User: The target is cellular retinoic acid-binding protein 2-like, from Neoptera.
Target sequence: MASLVGNYQHVKNENLDEYFKVIGVPYIPRKMMSMTSPRLEISKAEDDKWSIRIITMMRTVELTFKIGEEFEESMPAGVTLKNVASLEEDGSLVIKSEGPNNTKVTRKYDLQDDQIILTMTHEESGIAAKRYFQKIP
Starting binder, the first template: GLKKLIKKLGKAMKKEPESDIDELKTTVKWLIEFFPFDDDFKKKIRKMLKKLKKAIKNKKNPKEVKKELAELILKIMKRYVKEKEDEQ

Folding the sequences together gives this model.
């Protein structure tokens, strides 16, 4: 059975600028993110605690969580997201997030062959972006 | 690495007229929270933003205000590069 656990290198984006724009990220930060190629590390501990690390030259962001349990995520400019992760039957991982002003976004990690496709959707507008990560040893 | 990225961002920022004053101010606020700066530095930057807001009310040229904000954004990013270099 294929597993999301592993190390991945970013290869490309689709529609990333439009997604970040609709969720309110200013121009310079959007350019900053589009110019970086993060490494993605996904792990799961024995107690079923998940870790997703997004590693760039500027910082490492780490999400730690258990399926079904709400967890907080601190965003720049003082924004806090309330997140719940679920695991779908096909092995994909879905994180549903709610921010201020009833903002709702969804991040879905799909494994297709040796690639993770991260789909980020702004639910109110339907605008979505994709980030592609190739598995590495 | 990080120096090269900041140089590219500086070049893009100088050539992009898209950002208005409000967006540039939001960028400053975003960056001082994105990077792990101490509270004294954050307070200093917020005080500089207050001065620029007052300058707008006193009819300072909007083009000059945008230039000062762009330079502040670069200052913030360069400060982070220096702090990372000094840590290790």
């Amino acid at each position: 059975m294929a597993s999301l656990v592993g190390n991945y290198q970013h290869v490309k984006n689709e529609n990333l600028d439009e997604y970040f724009k609709v969720i309110g990220v200013p121009y310079i930060p959007r350019k900053m993110m589009s110019m970086t190629s993060p490494r993605l590390e996904i792990s799961k501990a024995e107690d079923d605690k998940w870790s997703i690390r997004i590693i760039t030259m500027m910082r490492t962001v780490e999400l730690t969580f258990k399926i079904g349990e709400e967890f907080e995520e601190s965003m720049p400019a003082g924004v806090t997201l309330k997140n719940v992760a679920s695991l779908e039957e096909d092995g994909s991982l879905v994180i549903k997030s709610e921010g201020p002003n009833n903002t709702k976004v969804t991040r879905k990690y799909d494994l297709q062959d040796d690639q993770i496709i991260l789909t980020m959707t702004h639910e109110e507008s339907g605008i979505a972006a994709k980030r592609y990560f190739q598995k590495i040893p | 690495g990080l120096k090269k990225l900041i140089k590219k961002l500086g070049k893009a920022m100088k050539k992009e007229p898209e950002s208005d004053i409000d967006e540039l101010k939001t960028t400053v606020k975003w960056l001082i929270e994105f990077f792990p700066f101490d509270d004294d530095f954050k307070k200093k930057i917020r005080k500089m933003l207050k001065k620029l807001k007052k300058a707008i009310k006193n009819k300072k040229n909007p083009k000059e205000v945008k230039k000062e904000l762009a330079e502040l954004i670069l200052k913030i990013m360069k400060r982070y590069v220096k702090e990372k270099e000094d840590e290790q």
All structures here, and the direction of every binding change, are computed predictions that no measurement has confirmed.
Trial 1 makes four edits to the template: L to K at position 5, L to S at position 9, L to Q at position 31 and Y to F at position 80. Do they favour or disfavour binding to the target?

Expert: They are predicted to disfavour it, by a large margin, so the template stays as it was. In the template, L5 and L9 on helix 1 lie against the target's methionines: L5 meets M35, M57 and M58, while L9 meets K31, M32 and M35. L31 on helix 2 covers the target's M32, and the side chain of Y80 on helix 4 hydrogen-bonds to the backbone of the target's M58. With the edits, the model finds no reliable placement for any of the four. A likely reason is that charged K and polar S and Q suit a methionine-rich surface poorly, though the four effects can't be separated.

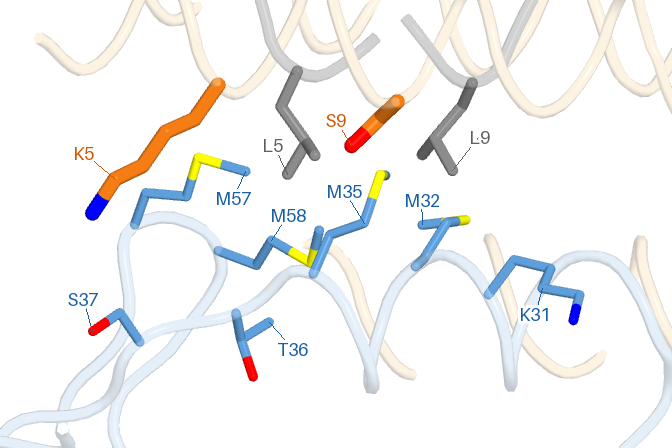
Binder edits L9S and L5K, with the old side chains in gray, the new ones in orange and target residues including K31, M32, M35, M57 and M58 in blue. Throughout, dashed lines are the polar contacts of just the one model drawn; a bond that most other predictions lack is treated as absent in the text.

User: Trial 2 edits G to V at position 1, E to D at position 23 and T to I at position 27. Claim: this variant and the template bind the target about equally. True or false?

Expert: False; the variant is predicted to bind much worse, and the template is kept. G1, in the loop before helix 1, only grazes the target's M57. On helix 2, the E23 side chain hydrogen-bonds to the backbone of the target's Y27 and rests on P26 and Y27, while T27 sits against I28. None of these contacts can be read with confidence in the variant. E to D keeps the charge and T to I adds greasy bulk, but nothing here shows which edit does the damage.

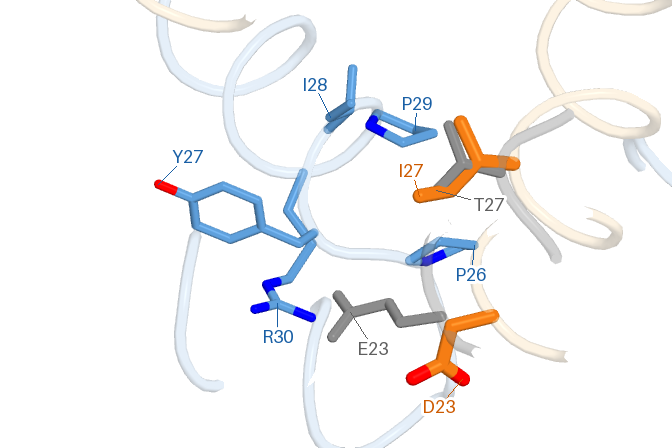
Binder edits T27I and E23D beside target residues P26, Y27, I28 and P29.

User: Trial 3 makes one edit to the template, T to M at position 27. Does it reduce the binder's affinity for the target?

Expert: Yes, predicted affinity decreases, and the template stands. On helix 2, T27 touches the target's I28; M27 keeps that contact and adds P26. Elsewhere, L31 gains P29 and M77 gains I28. But two side-chain hydrogen bonds to the target's backbone disappear: E23 to Y27 and Y80 to M58. The longer methionine may add contact at the cost of those polar anchors. As the only edit, it carries the result by itself.

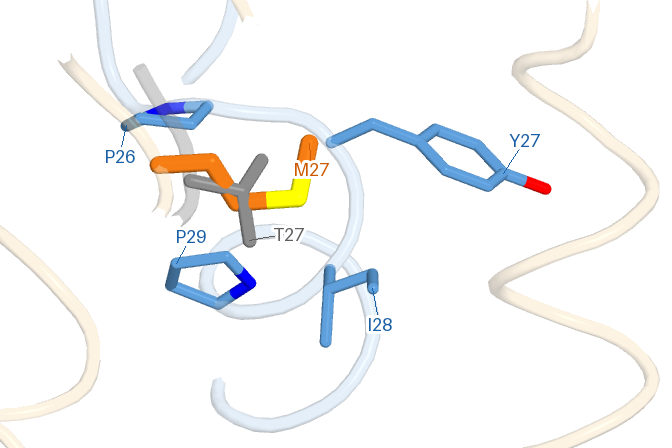
Binder edit T27M beside target residues P26, Y27, I28 and P29.

User: Trial 4 edits L to V at positions 5 and 9, and S to R at position 19. Is the variant predicted to strengthen or weaken binding to the target?

Expert: Neither; predicted binding stays about the same, so the template is unchanged. On helix 1, V5 keeps the target's M35 and gains M32 but gives up M57 and M58. V9 swaps K31, M32 and M35 for I28. In the loop after helix 1, S19 scarcely reaches the target's Y27, whereas R19 rests against it, and I73 on helix 4 gains I28. Valine is smaller than leucine but still hydrophobic, so losses and gains may roughly cancel.

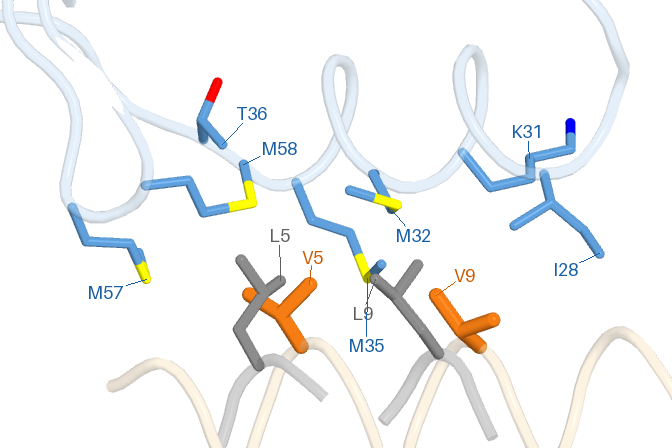
Binder edits L5V and L9V near target residues I28, K31, M32, M35, M57 and M58.

User: Trial 5 is a single edit, T to R at position 26. Is binding to the target worse or better with it?

Expert: Better, by prediction, and R26 is carried forward into the template. T26 on helix 2 only touches the target's P26. R26 keeps that contact, and its side chain also hydrogen-bonds to the backbone of the target's G24. The longer, polar side chain probably helps by adding this bond without giving up the proline.

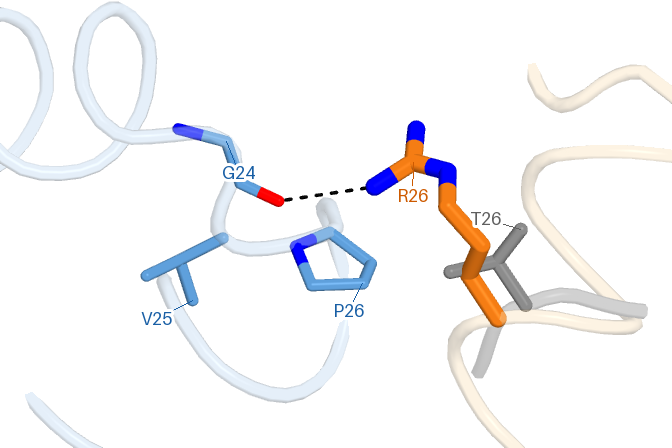
Binder edit T26R beside target residues G24, V25 and P26.

User: Trial 6 starts from the template with R26 and makes four helix 2 edits: R to H at position 26, T to I at 27, E to M at 33 and F to Y at 34. Do they favour or disfavour binding?

Expert: They are predicted to disfavour it strongly, and the template with R26 is retained. Before the edits, R26 holds the target's G24 backbone and P26, T27 touches P29, E33 lies on P76, and F34 covers M32, M58, R59 and P76. Afterwards the model gives no dependable position for any of the four. The contacts therefore don't explain the result, and no single edit can be blamed.

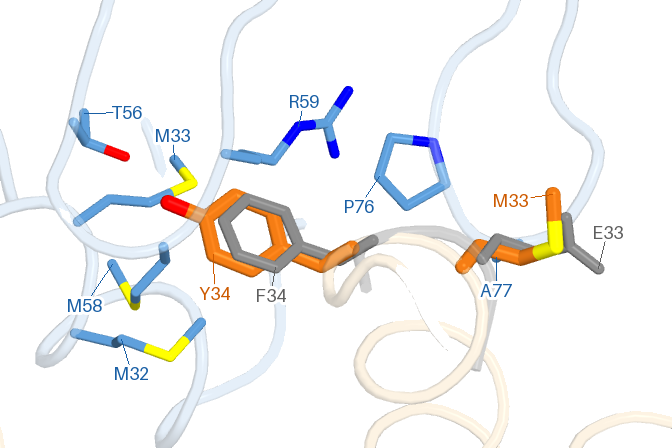
Binder edits F34Y and E33M near target residues M32, M58, R59, P76 and A77.

User: Trial 7 edits R to L at position 26, K to M at 29 and F to D at 34. Claim: this variant and the template bind the target about equally. True or false?

Expert: False; the variant is predicted to bind far worse, and the template remains. All three positions are on helix 2. L26 still touches the target's P26 but loses the bond to G24's backbone. M29 settles on A77, which K29 only skims. D34 forms a salt bridge and a backbone hydrogen bond with the target's R59, yet loses M32, M58 and P76. A12 gains Y27 and F35 gains M32, while W30 loses M32. The small, charged aspartate probably can't replace phenylalanine's broad nonpolar contact, though the other edits may contribute.

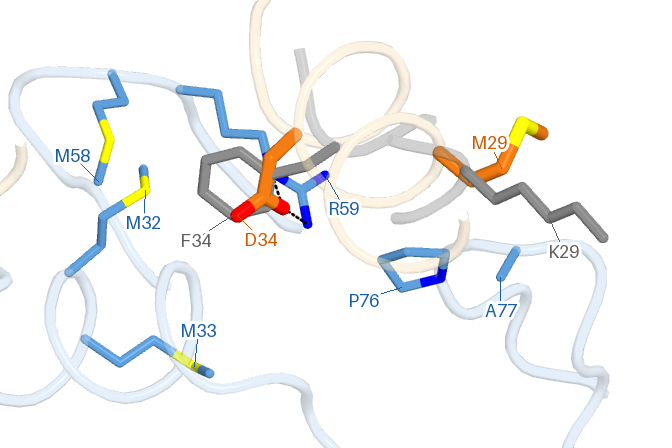
Binder edits F34D and K29M near target residues M32, M58, R59, P76 and A77.

User: Trial 8 tries T to M at position 27 again, now alone on the template with R26. Does it reduce the binder's affinity for the target?

Expert: Yes, predicted affinity drops sharply, and the template is not replaced. T27 touches the target's P29 here; M27 shifts to P26, Y27 and I28. F35 gains M32, but L5 loses M58, L9 loses K31, and E23 again loses its hydrogen bond to Y27's backbone. The extra bulk seems to disturb neighbouring contacts more than it helps.

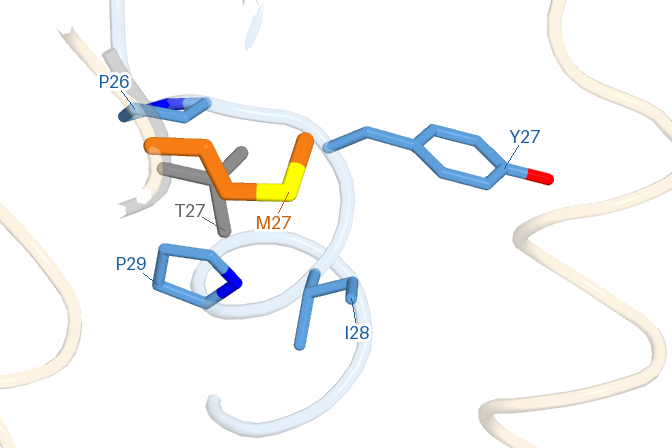
Binder edit T27M, in the template with R26, beside target residues P26, Y27, I28 and P29.

User: Trial 9 edits L to F at position 2, K to S at 29, F to R at 34 and F to L at 35. Is the variant predicted to strengthen or weaken binding to the target?

Expert: Predicted to weaken it greatly; the template holds. L2 on helix 1 touches the target's M57, K29 hardly meets A77, F34 covers M32, M58, R59 and P76, and F35, in the loop after helix 2, lies on M58. The model can't place the replacements reliably. R34 would bring positive charge to a patch containing the target's own R59, a plausible part of the problem, but the edits came together.

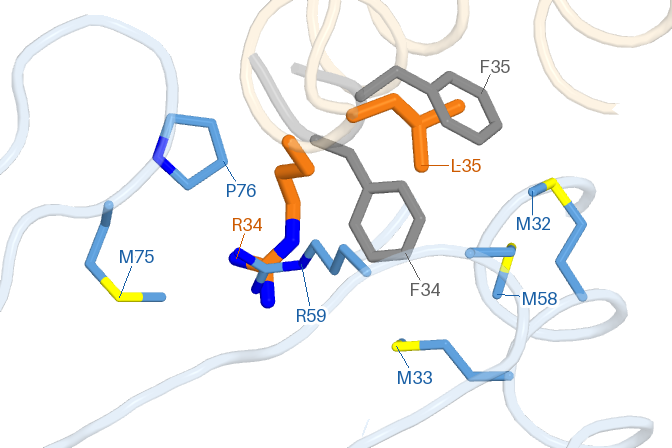
Binder edits F34R and F35L near target residues M32, M58, R59 and P76.

User: Trial 10 edits L to Q at position 5, F to V at 34 and F to D at 35. Is binding to the target worse or better with them?

Expert: Much worse, by prediction, so the template carries on unchanged. Q5 keeps the target's M35 but loses M57 and M58. V34 and D35 merely brush M58, so most of F34's contact with M32, R59 and P76 is gone. K8 also loses M35 and W30 loses M32, while M77 gains I28. Replacing three hydrophobic side chains with smaller or polar ones probably strips away too much nonpolar contact.

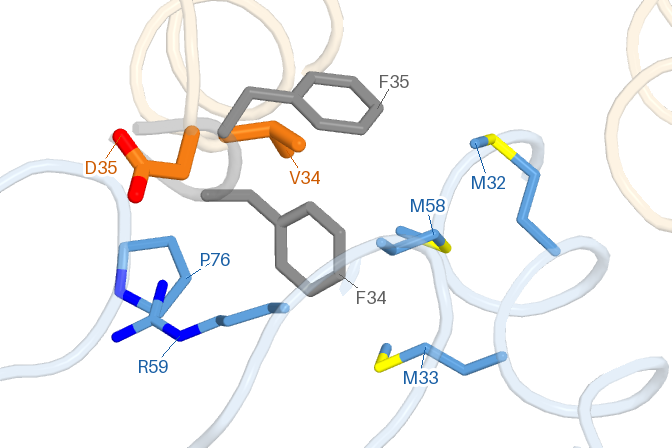
Binder edits F34V and F35D near target residues M32, M58, R59 and P76.

User: Trial 11 edits K to M at position 8, F to V at 34, P to F at 36 and Y to I at 80. Do they favour or disfavour binding?

Expert: They are predicted to disfavour it, and the template stays in place. M8 on helix 1 keeps the target's M35. V34 holds R59 and P76 but drops M32 and M58. In the loop, F36 finds no lasting contact, and P36 had little to lose. I80 gives up both the packing on M58 and the hydrogen bond to its backbone. L5, L9 and E16 each lose a contact too. Valine's smaller size probably costs contact at position 34, but the loss at 80 may matter as well.

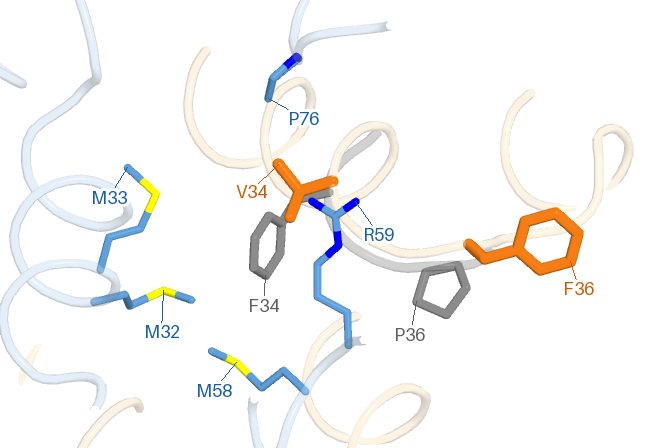
Binder edits F34V and P36F near target residues M32, M58, R59 and P76.

User: Trial 12 edits L to W at position 2, M to Y at 13, E to F at 16 and W to M at 30. Claim: this variant and the template bind the target about equally. True or false?

Expert: False; the variant is predicted to bind worse, and the template is kept. W2 adds the target's M58 to M57, Y13 stays on I28, and F16, in the loop after helix 1, stays on Y27. On helix 2, M30 retains P26, P29 and P76 but loses W30's contacts with V25 and M32. L5, K8 and L9 each lose a methionine, against gains by K29, L31 and F35. Losing tryptophan's large aromatic surface may weigh most, but this trial doesn't isolate it.

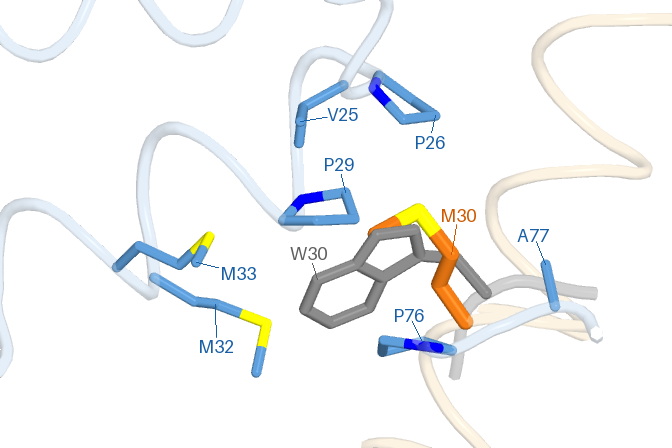
Binder edit W30M near target residues V25, P26, P29, M32 and P76.

User: Trial 13 edits K to F at position 8, A to V at 12 and E to M at 33. Does this reduce the binder's affinity for the target?

Expert: No, predicted affinity seems steady, and the template is left alone. On helix 1, F8 keeps the target's M35 and adds K31, while V12 settles on I28. On helix 2, M33 keeps P76 and adds A77. F35 gains M32, and Y80 bonds to the backbone of M57. Against that, L5 loses M35, and L9 loses K31 and M32. The added hydrophobic contact may simply be offset by these losses.

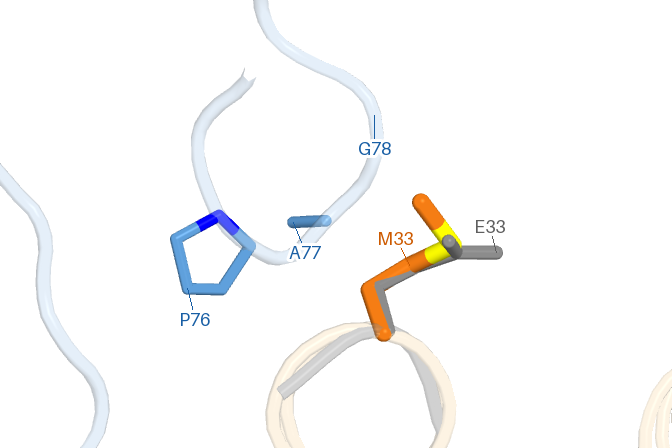
Binder edit E33M beside target residues P76, A77 and G78.

User: Trial 14 edits L to F at position 5, E to D at 23 and F to Y at 34. Is the variant predicted to strengthen or weaken binding to the target?

Expert: Predicted to strengthen it, and all three edits join R26 in the template. F5 meets the target's M32, M35 and M58, trading M57 for M32. D23 keeps both P26 and the side-chain bond to Y27's backbone. Y34 keeps M32, M58, R59 and P76, and its own backbone now hydrogen-bonds to R59. E18, in the loop after helix 1, gains salt bridges with the target's K21 and R30, though W30 loses M32. The edits preserve acid and aromatic character where it was already in use, which probably helps; their shares can't be divided.

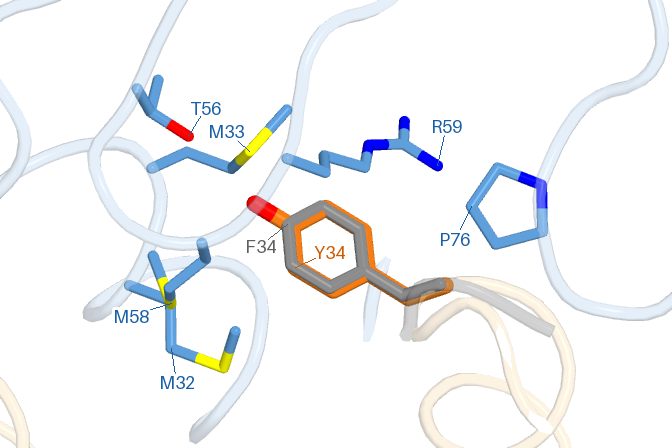
Binder edit F34Y near target residues M32, M58, R59 and P76.

User: Trial 15 builds on that template, with F to G at position 5, M to Y at 13 and E to Y at 18. Is binding to the target worse or better?

Expert: Worse, by prediction, so the template keeps F5, M13 and E18. G5 hardly meets the target's M35 and loses M32 and M58. Y13 keeps I28 and adds Y27. Y18 touches Y27 but can't form E18's salt bridges with K21 and R30. L2 gains M35 and E33 bonds to the backbone of A77 and G78, while Y34 loses its backbone bond to R59. Glycine has no side chain to cover the methionines, a probable contributor alongside the lost charge pairs.

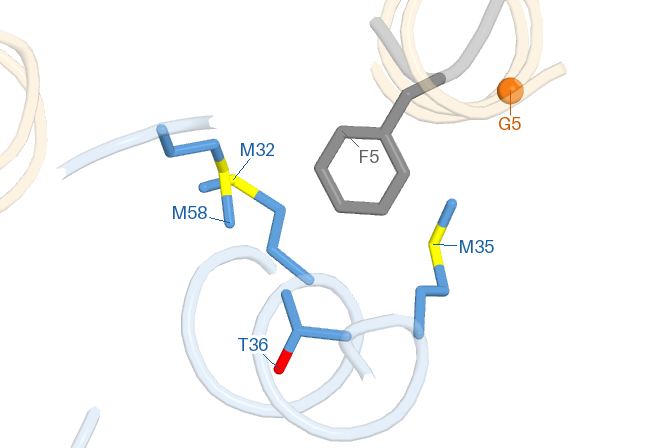
Binder edit F5G near target residues M32, M35 and M58.

User: Trial 16 edits F to R at position 5, D to K at 23, E to D at 33 and F to G at 35. Do they favour or disfavour binding?

Expert: They are predicted to disfavour it heavily, and the template is retained. R5 bonds to the backbone of the target's M35 but loses M32 and M58. K23 loses P26 and the bond to Y27's backbone. D33 keeps P76 and bonds to A77's backbone, while G35 loses M32 and M58. E18's salt bridges vanish too, despite small gains by Y34, M77 and Y80. Losing two aromatic side chains and an acid probably outweighs the new bonds.

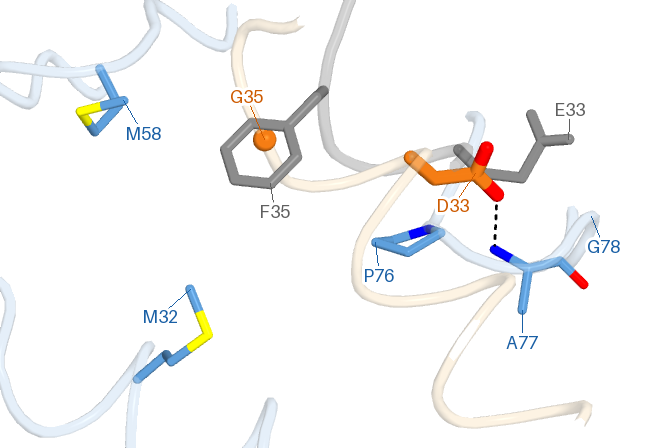
Binder edits E33D and F35G near target residues M32, M58, P76 and A77.

User: Trial 17 edits L to F at position 2, A to E at 12, T to S at 27 and Y to F at 80. Claim: this variant and the template bind the target about equally. True or false?

Expert: False; the variant is predicted to bind better, and its four edits enter the template. F2 keeps the target's M57 and adds M32. E12 has no stable contact, and A12 had almost none. S27 touches P26 and P29, giving up I28. F80 keeps M58 without the hydrogen bond to its backbone. W30 gains M32, L31 gains P29 and Y34 gains M33, though F5 loses M58 and E18 its salt bridges. Greater aromatic contact at position 2 may help, but the edits aren't separated.

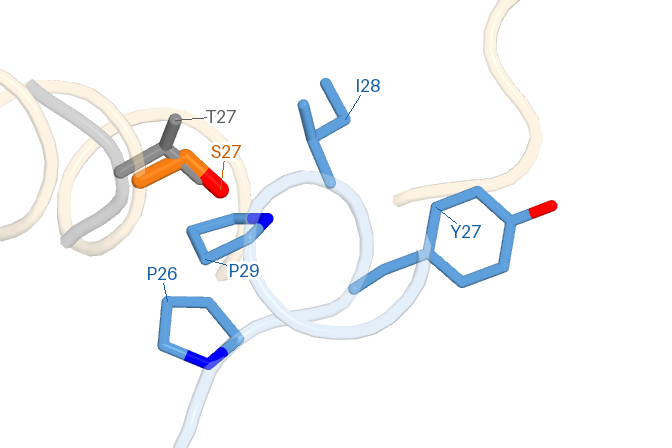
Binder edit T27S beside target residues P26, Y27, I28 and P29.

User: Which design is best overall, and what does this target want from a binder?

Expert: The best is the template after trial 17, predicted to bind far better than the starting design.
Final design: GFKKFIKKLGKEMKKEPESDIDDLKRSVKWLIEYFPFDDDFKKKIRKMLKKLKKAIKNKKNPKEVKKELAELILKIMKRFVKEKEDEQ

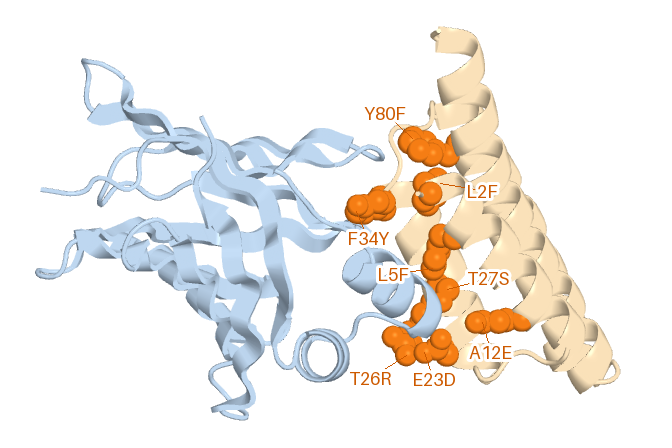
The whole final complex, target in pale blue and binder in pale orange, with the side chains that differ from the start shown as orange spheres.

The predictions favor broad hydrophobic cover over the target's methionines and prolines, edged with a few well-placed polar groups. Position 34 wants a large aromatic: Y34 spans M32, M33, M58, R59 and P76, while D, R and V appear only in losing trials. Position 5 favors F; V is tolerated in one mixture, but K, Q, G and R all come with losses. Keep W30 and F35, since every replacement tried there sits in a losing combination. F suits positions 2 and 80 in the final design, though each also appears in a losing mixture.

On helix 2, R26 has the clearest support: alone, it improves predicted binding by reaching G24's backbone. Position 23 wants an acid to bond with Y27's backbone. Position 27 wants something small and polar; M fails alone twice, and I appears only in losing mixtures. Avoid placing charge or very small side chains against the methionines, and avoid bulk at 27. Where edits came together, these lessons remain provisional.